Variants of a minibinder against an MqsA family antitoxin

The starting design is a 79-residue minibinder that rests three strands and a helix against a bacterial type II toxin-antitoxin system MqsA family antitoxin. Every structure and binding effect described here is computed, not measured.

Target sequence: MCFYCKCNTMKPSFTTHVVTYGSCVIIVRNVPCEECEQCGEKYYSDDVMERLEIIVNKAKELASEVFVTDYNKKVA

Starting design: DFLDEIREEFIRLAEENGLRVSYLLLMEEKEHYIMDAGVRDPKDSSGREYVQKLRASKDEERFRRLIKIIVSFGSDTLQ

Binder strands 1 and 2 cover target F3, while strand 3 pairs with the backbone of target Y44. Helix 2 runs along the target's acidic D46, D47, E50 and E53 and reaches its strand at H17 to Y21. Below, residues belong to the binder unless marked as the target's. Each candidate is built on the best design so far, called the template.

1. A56, on strand 3, rests against target D46. Could A56->K give the binder a tighter hold? No, a looser hold is predicted. Lysine might seem to suit an acidic neighbor, but the candidate has no reliable pose, and the site may lack room for a long side chain.

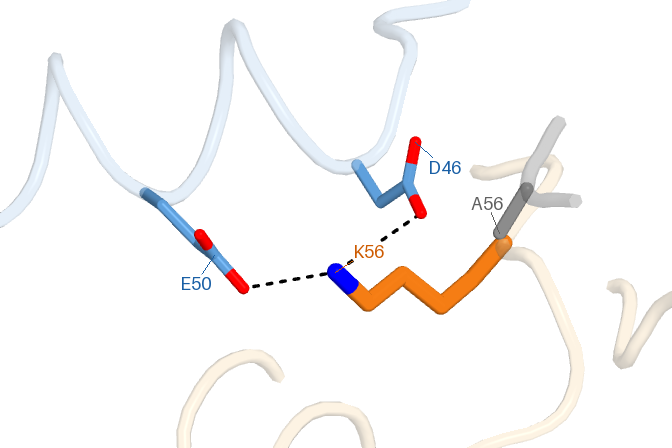
A56->K near target D46 and E50, with the old side chain gray, the new one orange and target residues blue. Dashes in these pictures mark polar contacts in a single prediction; the text goes by what most predictions agree on, which may be fewer bonds.

2. M35 grazes target F3, Q52 meets target M49, R62 forms salt bridges with target D46, D47 and E50, and F73 covers target H17, V19, E53 and V56. Would M35->R, Q52->L, R62->G and F73->Y together be expected to raise or lower binding? Lower it, most likely. Glycine cannot make those bridges and tends to loosen helices, though no swap can be blamed alone.

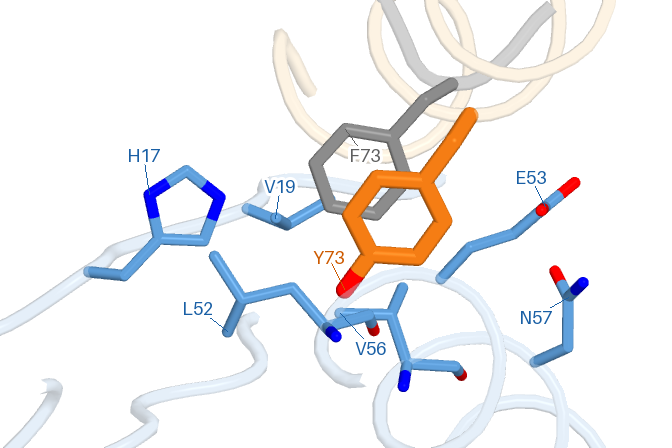
F73->Y, overlaid on the template's pose, among target H17, V19, E53 and V56.

3. Q52 touches target M49, K53 pairs with target E41, T77 lies against target V19 and T20, and Q79 has no lasting contact. Does a candidate with Q52->L, K53->F, T77->F and Q79->N lose or gain affinity? It loses predicted affinity. Two bulky rings and a missing charge pair are plausible causes, but their effects cannot be separated.

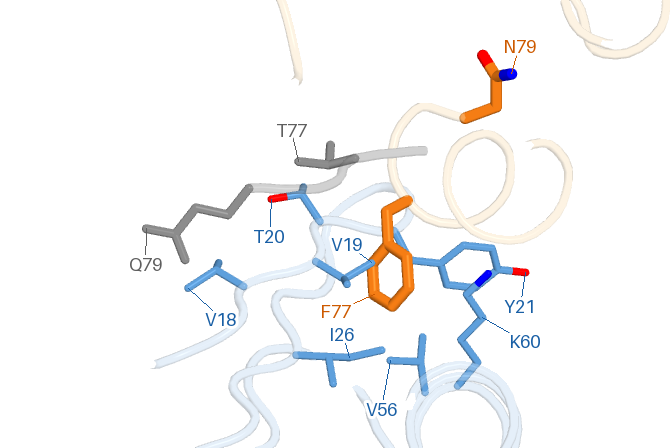
T77->F and Q79->N, overlaid on the template's pose, near target V19, T20 and Y21.

4. Imagine changing only the alanine beside target D46, this time by A56->Q. How would affinity compare? It is computed to be lower than the template's. Since neutral glutamine and charged lysine both do worse, size is a likelier problem than charge.

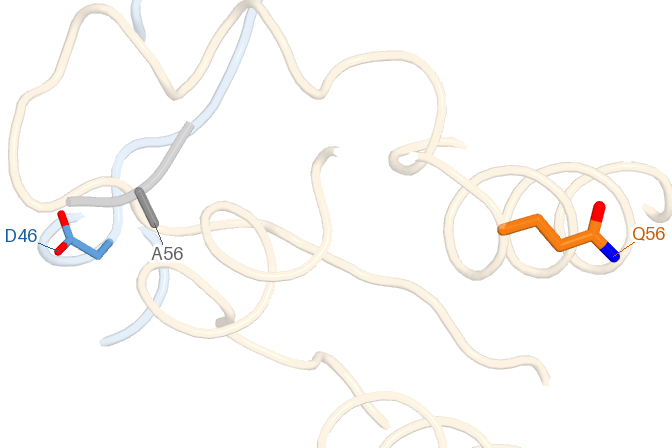
A56->Q, overlaid on the template's pose, beside target D46.

5. M27 covers target M1 and F3, Q52 meets target M49, L54 lies along target Y44 and S45, and R62 engages the acidic patch. With M27->Y, Q52->Y, L54->Y and R62->T, does the binder become less sticky? Yes, less sticky by prediction. The tyrosines may crowd the interface, and threonine cannot replace arginine's salt bridges.

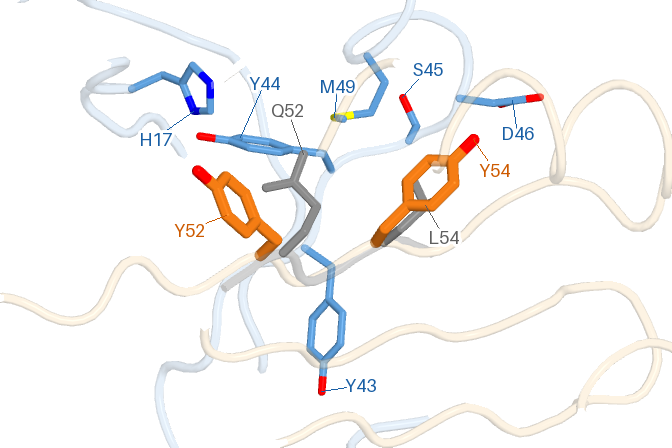
L54->Y and Q52->Y near target Y44, S45 and M49.

6. I34, on strand 2, sits against target F3 and Y43. Could I34->V tighten the hold? Yes, the predicted hold is far tighter, and this candidate becomes the template. Valine stays on target Y43 but eases off target F3, and R65 loses its salt bridge to target E50. These losses do not explain the gain; perhaps the smaller side chain lets the neighboring strands settle better.

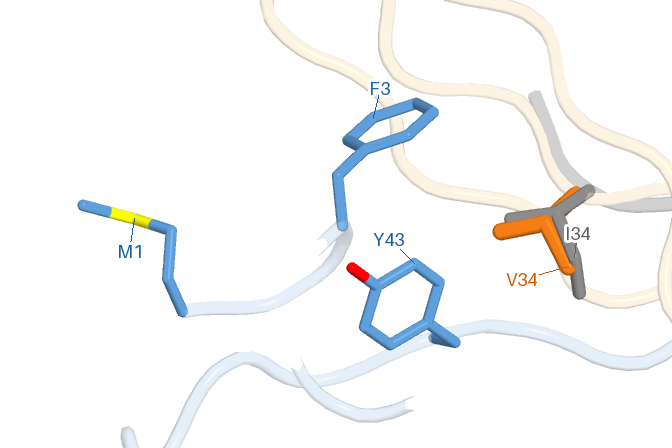
I34->V beside target M1, F3 and Y43.

7. K53, on strand 3, lies along target E41, K42 and Y43, pairing its charge with the glutamate and its backbone with target Y44. Would K53->E be expected to raise or lower binding? Lower it, and sharply. No dependable pose emerges, and repulsion from target E41 is the likely reason.

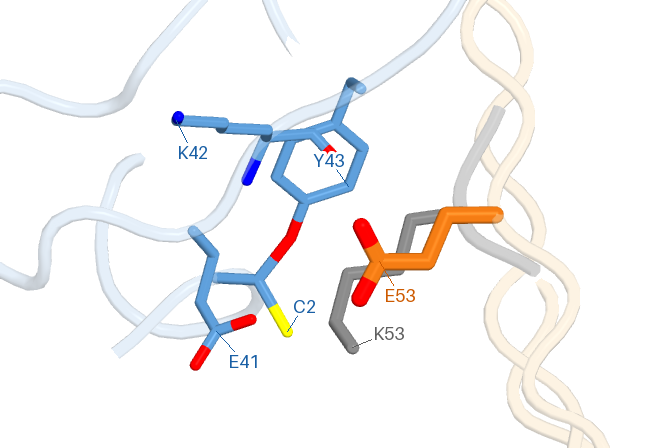
K53->E, overlaid on the template's pose, near target E41, K42 and Y43.

8. D36, on strand 2, touches target F3. Does D36->Y lose or gain affinity relative to the template? It loses a great deal of predicted affinity. Aromatic rings can stack, but this spot may be too confined for tyrosine.

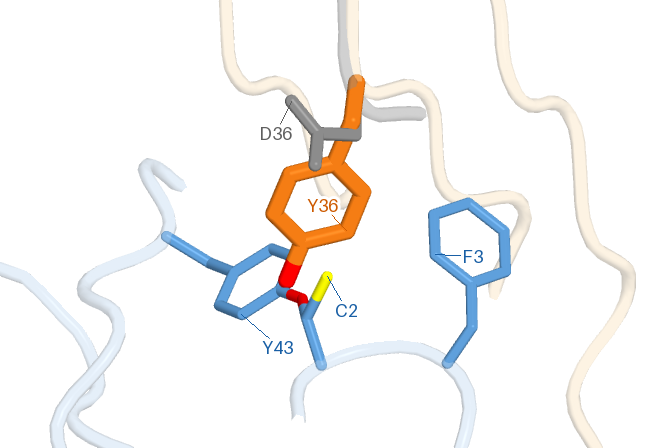
D36->Y, overlaid on the template's pose, near target C2, F3 and Y43.

9. Suppose the only swap is K53->H, replacing the lysine that bridges to target E41. How would affinity compare? Modelled affinity is higher, making this the new template. Histidine hydrogen-bonds to target E41, stays against target Y43 and keeps the backbone pairing, while I70 loses contact with target M49. A hydrogen-bond donor seems sufficient here, even without a full positive charge.

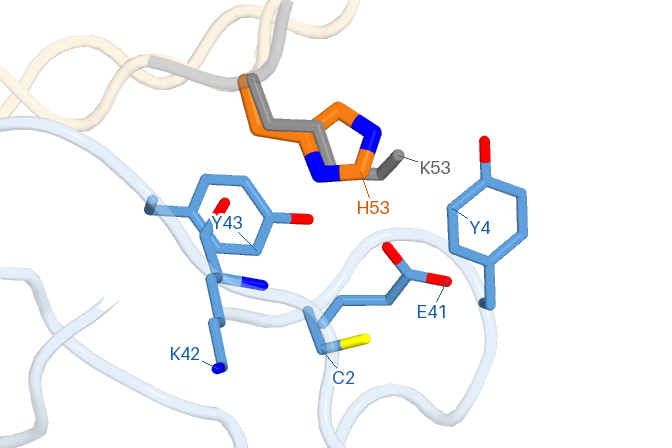
K53->H beside target E41, K42 and Y43.

10. M35, on strand 2, only brushes target F3 and Y43. With M35->L, does the binder become less sticky? Yes, it is predicted to be much less sticky. Such light contacts do not explain the drop; branched leucine may alter the binder's own packing in this template.

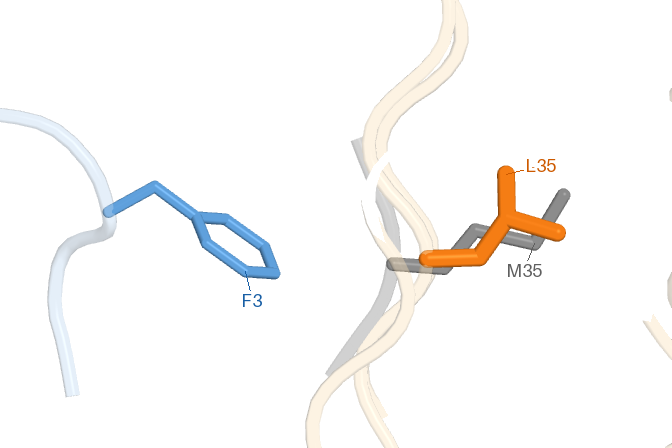
M35->L, overlaid on the template's pose, near target F3.

11. L26 and A56 skim target F3 and D46 respectively. R55 lies on target Y43 and bridges to target E34, while R65 again pairs with target E50. Could L26->R, R55->N, A56->M and R65->A give a tighter hold? No, the computed hold is far looser. Removing salt bridges and enlarging position 56 could each contribute.

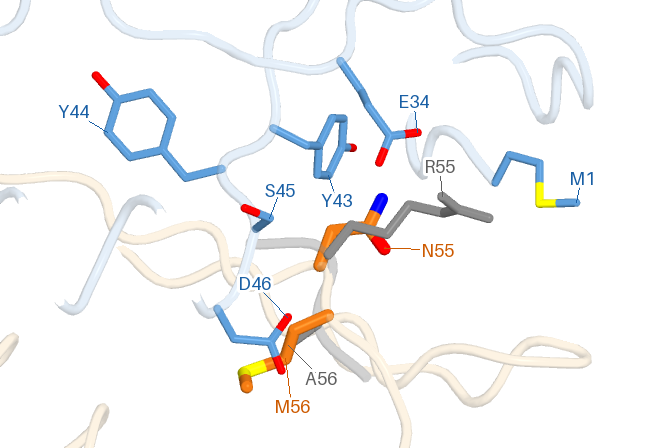
R55->N and A56->M, overlaid on the template's pose, near target E34, Y43 and D46.

12. M35 brushes target F3 and Y43, and H53 bonds to target E41. On helix 2, S72 just reaches target K60, and F73 covers target M49, L52, E53 and V56. Would M35->L, H53->K, S72->R and F73->Q be expected to raise or lower binding? Raise it, most likely, and all four enter the template. R72 forms a salt bridge with target E53, Q73 hydrogen-bonds to target H17 and touches target V19, and T77 gains a hydrogen bond to the backbone of target T20. K53 regains its bridge to target E41, while L35 remains peripheral. The new polar contacts may drive the gain, but none is isolated. Since M35->L does badly alone, its cost appears to be outweighed or dependent on context.

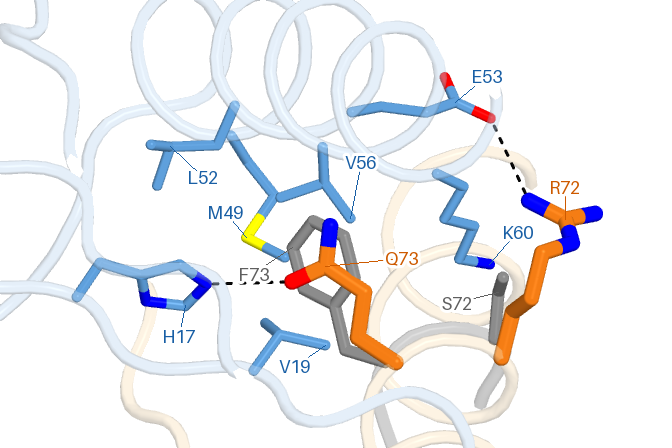
F73->Q and S72->R among target H17, V19, E53 and K60.

13. L26, on strand 1, makes only glancing contact with target F3. Does L26->E lose or gain affinity? It is predicted to lose heavily. The interface offers little explanation, but a charge in place of leucine may disturb the binder's fold.

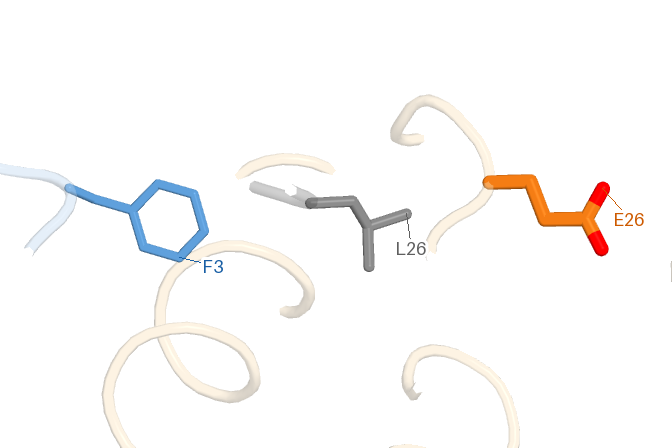
L26->E, overlaid on the template's pose, near target F3.

14. R62, on helix 2, bridges to target D46, D47 and E50. How would a candidate differing only by R62->E compare? Its expected affinity is far lower. This swap isolates position 62, and the result suggests that the acidic cluster repels a carboxylate where it welcomed arginine.

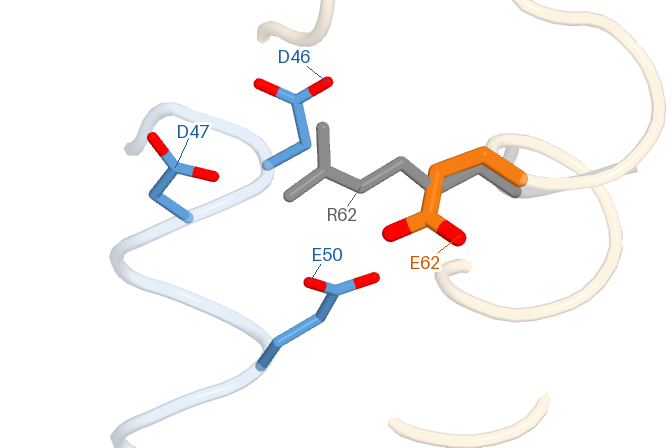
R62->E, overlaid on the template's pose, facing target D46, D47 and E50.

15. D76, late in helix 2, touches target Y21 and pairs with target K60. With D76->Y, does the binder become less sticky? Yes, much less so in the prediction. Y76 lies against target V18 and bonds to it backbone to backbone. Y50 gains a hydrogen bond to target T20, Q73 meets target V56, and L54 shifts from target M49 to target S45. However, the salt bridge disappears, as do T77's hydrogen bonds to target T20. The lost contacts probably matter more than the new ones.

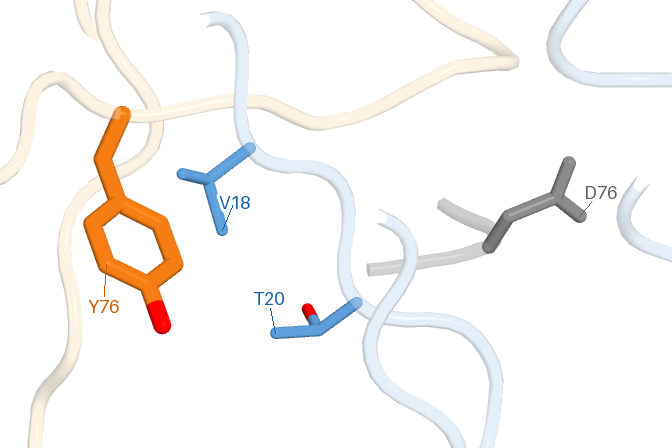
D76->Y near target V18 and T20, with the old binder overlaid on the new pose.

16. Q52, on strand 3, sits against target Y44 and M49. Could Q52->F tighten the hold? No, a far looser hold is predicted. Although these neighbors could suit a hydrophobic group, a rigid ring may crowd the adjacent strand pairing. There is no reliable pose to confirm this.

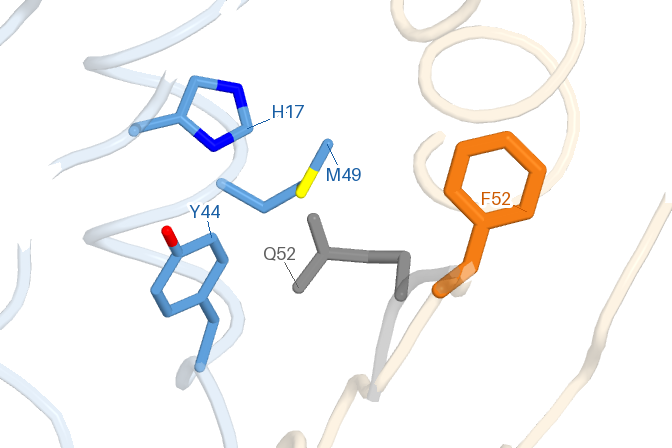
Q52->F, overlaid on the template's pose, near target H17, Y44 and M49.

17. L25 touches target F3, E29 hydrogen-bonds to the backbone of target M1, S57 bonds to target D46, and R62 holds the acidic patch. Would L25->V, E29->F, S57->F and R62->V be expected to raise or lower binding? Lower it, by a wide margin. Hydrophobic side chains cannot reproduce those polar bonds, though each swap's share is unknown.

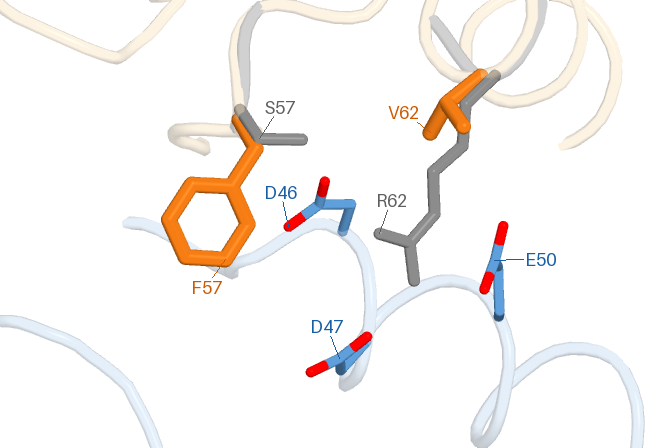
R62->V and S57->F, overlaid on the template's pose, near target D46, D47 and E50.

18. Y50, on strand 3, lightly touches target H17, V18 and V19. Does Y50->R lose or gain affinity? It loses computed affinity. Arginine finds no steady partner, L54 slips from target M49 to target S45, Q73 leaves target V19, and T77 loses a hydrogen bond to target T20. Tyrosine may help position these other residues.

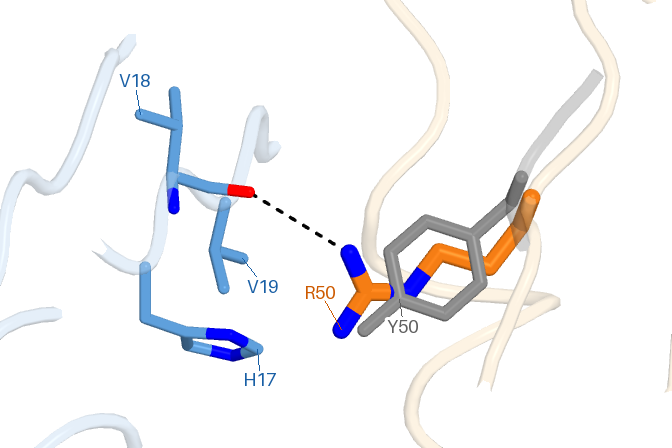
Y50->R near target H17, V18 and V19.

The best design is candidate 12, which is predicted to bind far better than the start and has a confidently modelled interface. It carries I34->V, M35->L, S72->R and F73->Q, with position 53 back to lysine.

Final design: DFLDEIREEFIRLAEENGLRVSYLLLMEEKEHYVLDAGVRDPKDSSGREYVQKLRASKDEERFRRLIKIIVRQGSDTLQ

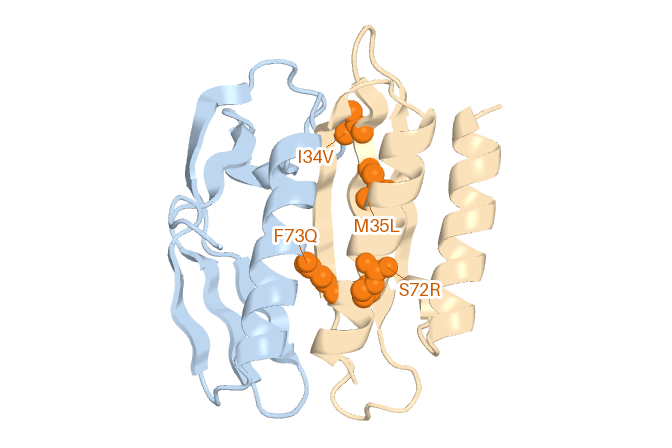
The final complex, with the target pale blue, the binder pale orange and side chains that differ from the start as orange spheres.

Against target F3 and Y43, the predictions favor compact hydrophobic packing from L25, M27 and especially valine at 34, with the small D36 alongside. On strand 3, they favor backbone pairing with target Y44, histidine or lysine at 53 for target E41, and glutamine at 52 and alanine at 56. The best design also keeps R55 for target E34 and S57 for target D46.

Along helix 2, the predictions favor complementary charges: R62 for the target's acidic cluster and D76 for target K60, with T77 bonding to target T20. R72 for target E53 and Q73 for target H17 are supported only as part of a combination. The predictions disfavor acids at 26, 53 and 62, the rings tried at 36, 52 and 76, longer side chains at 56, and arginine at 50. Even positions that scarcely meet the target, such as 26, 35 and 50, call for care.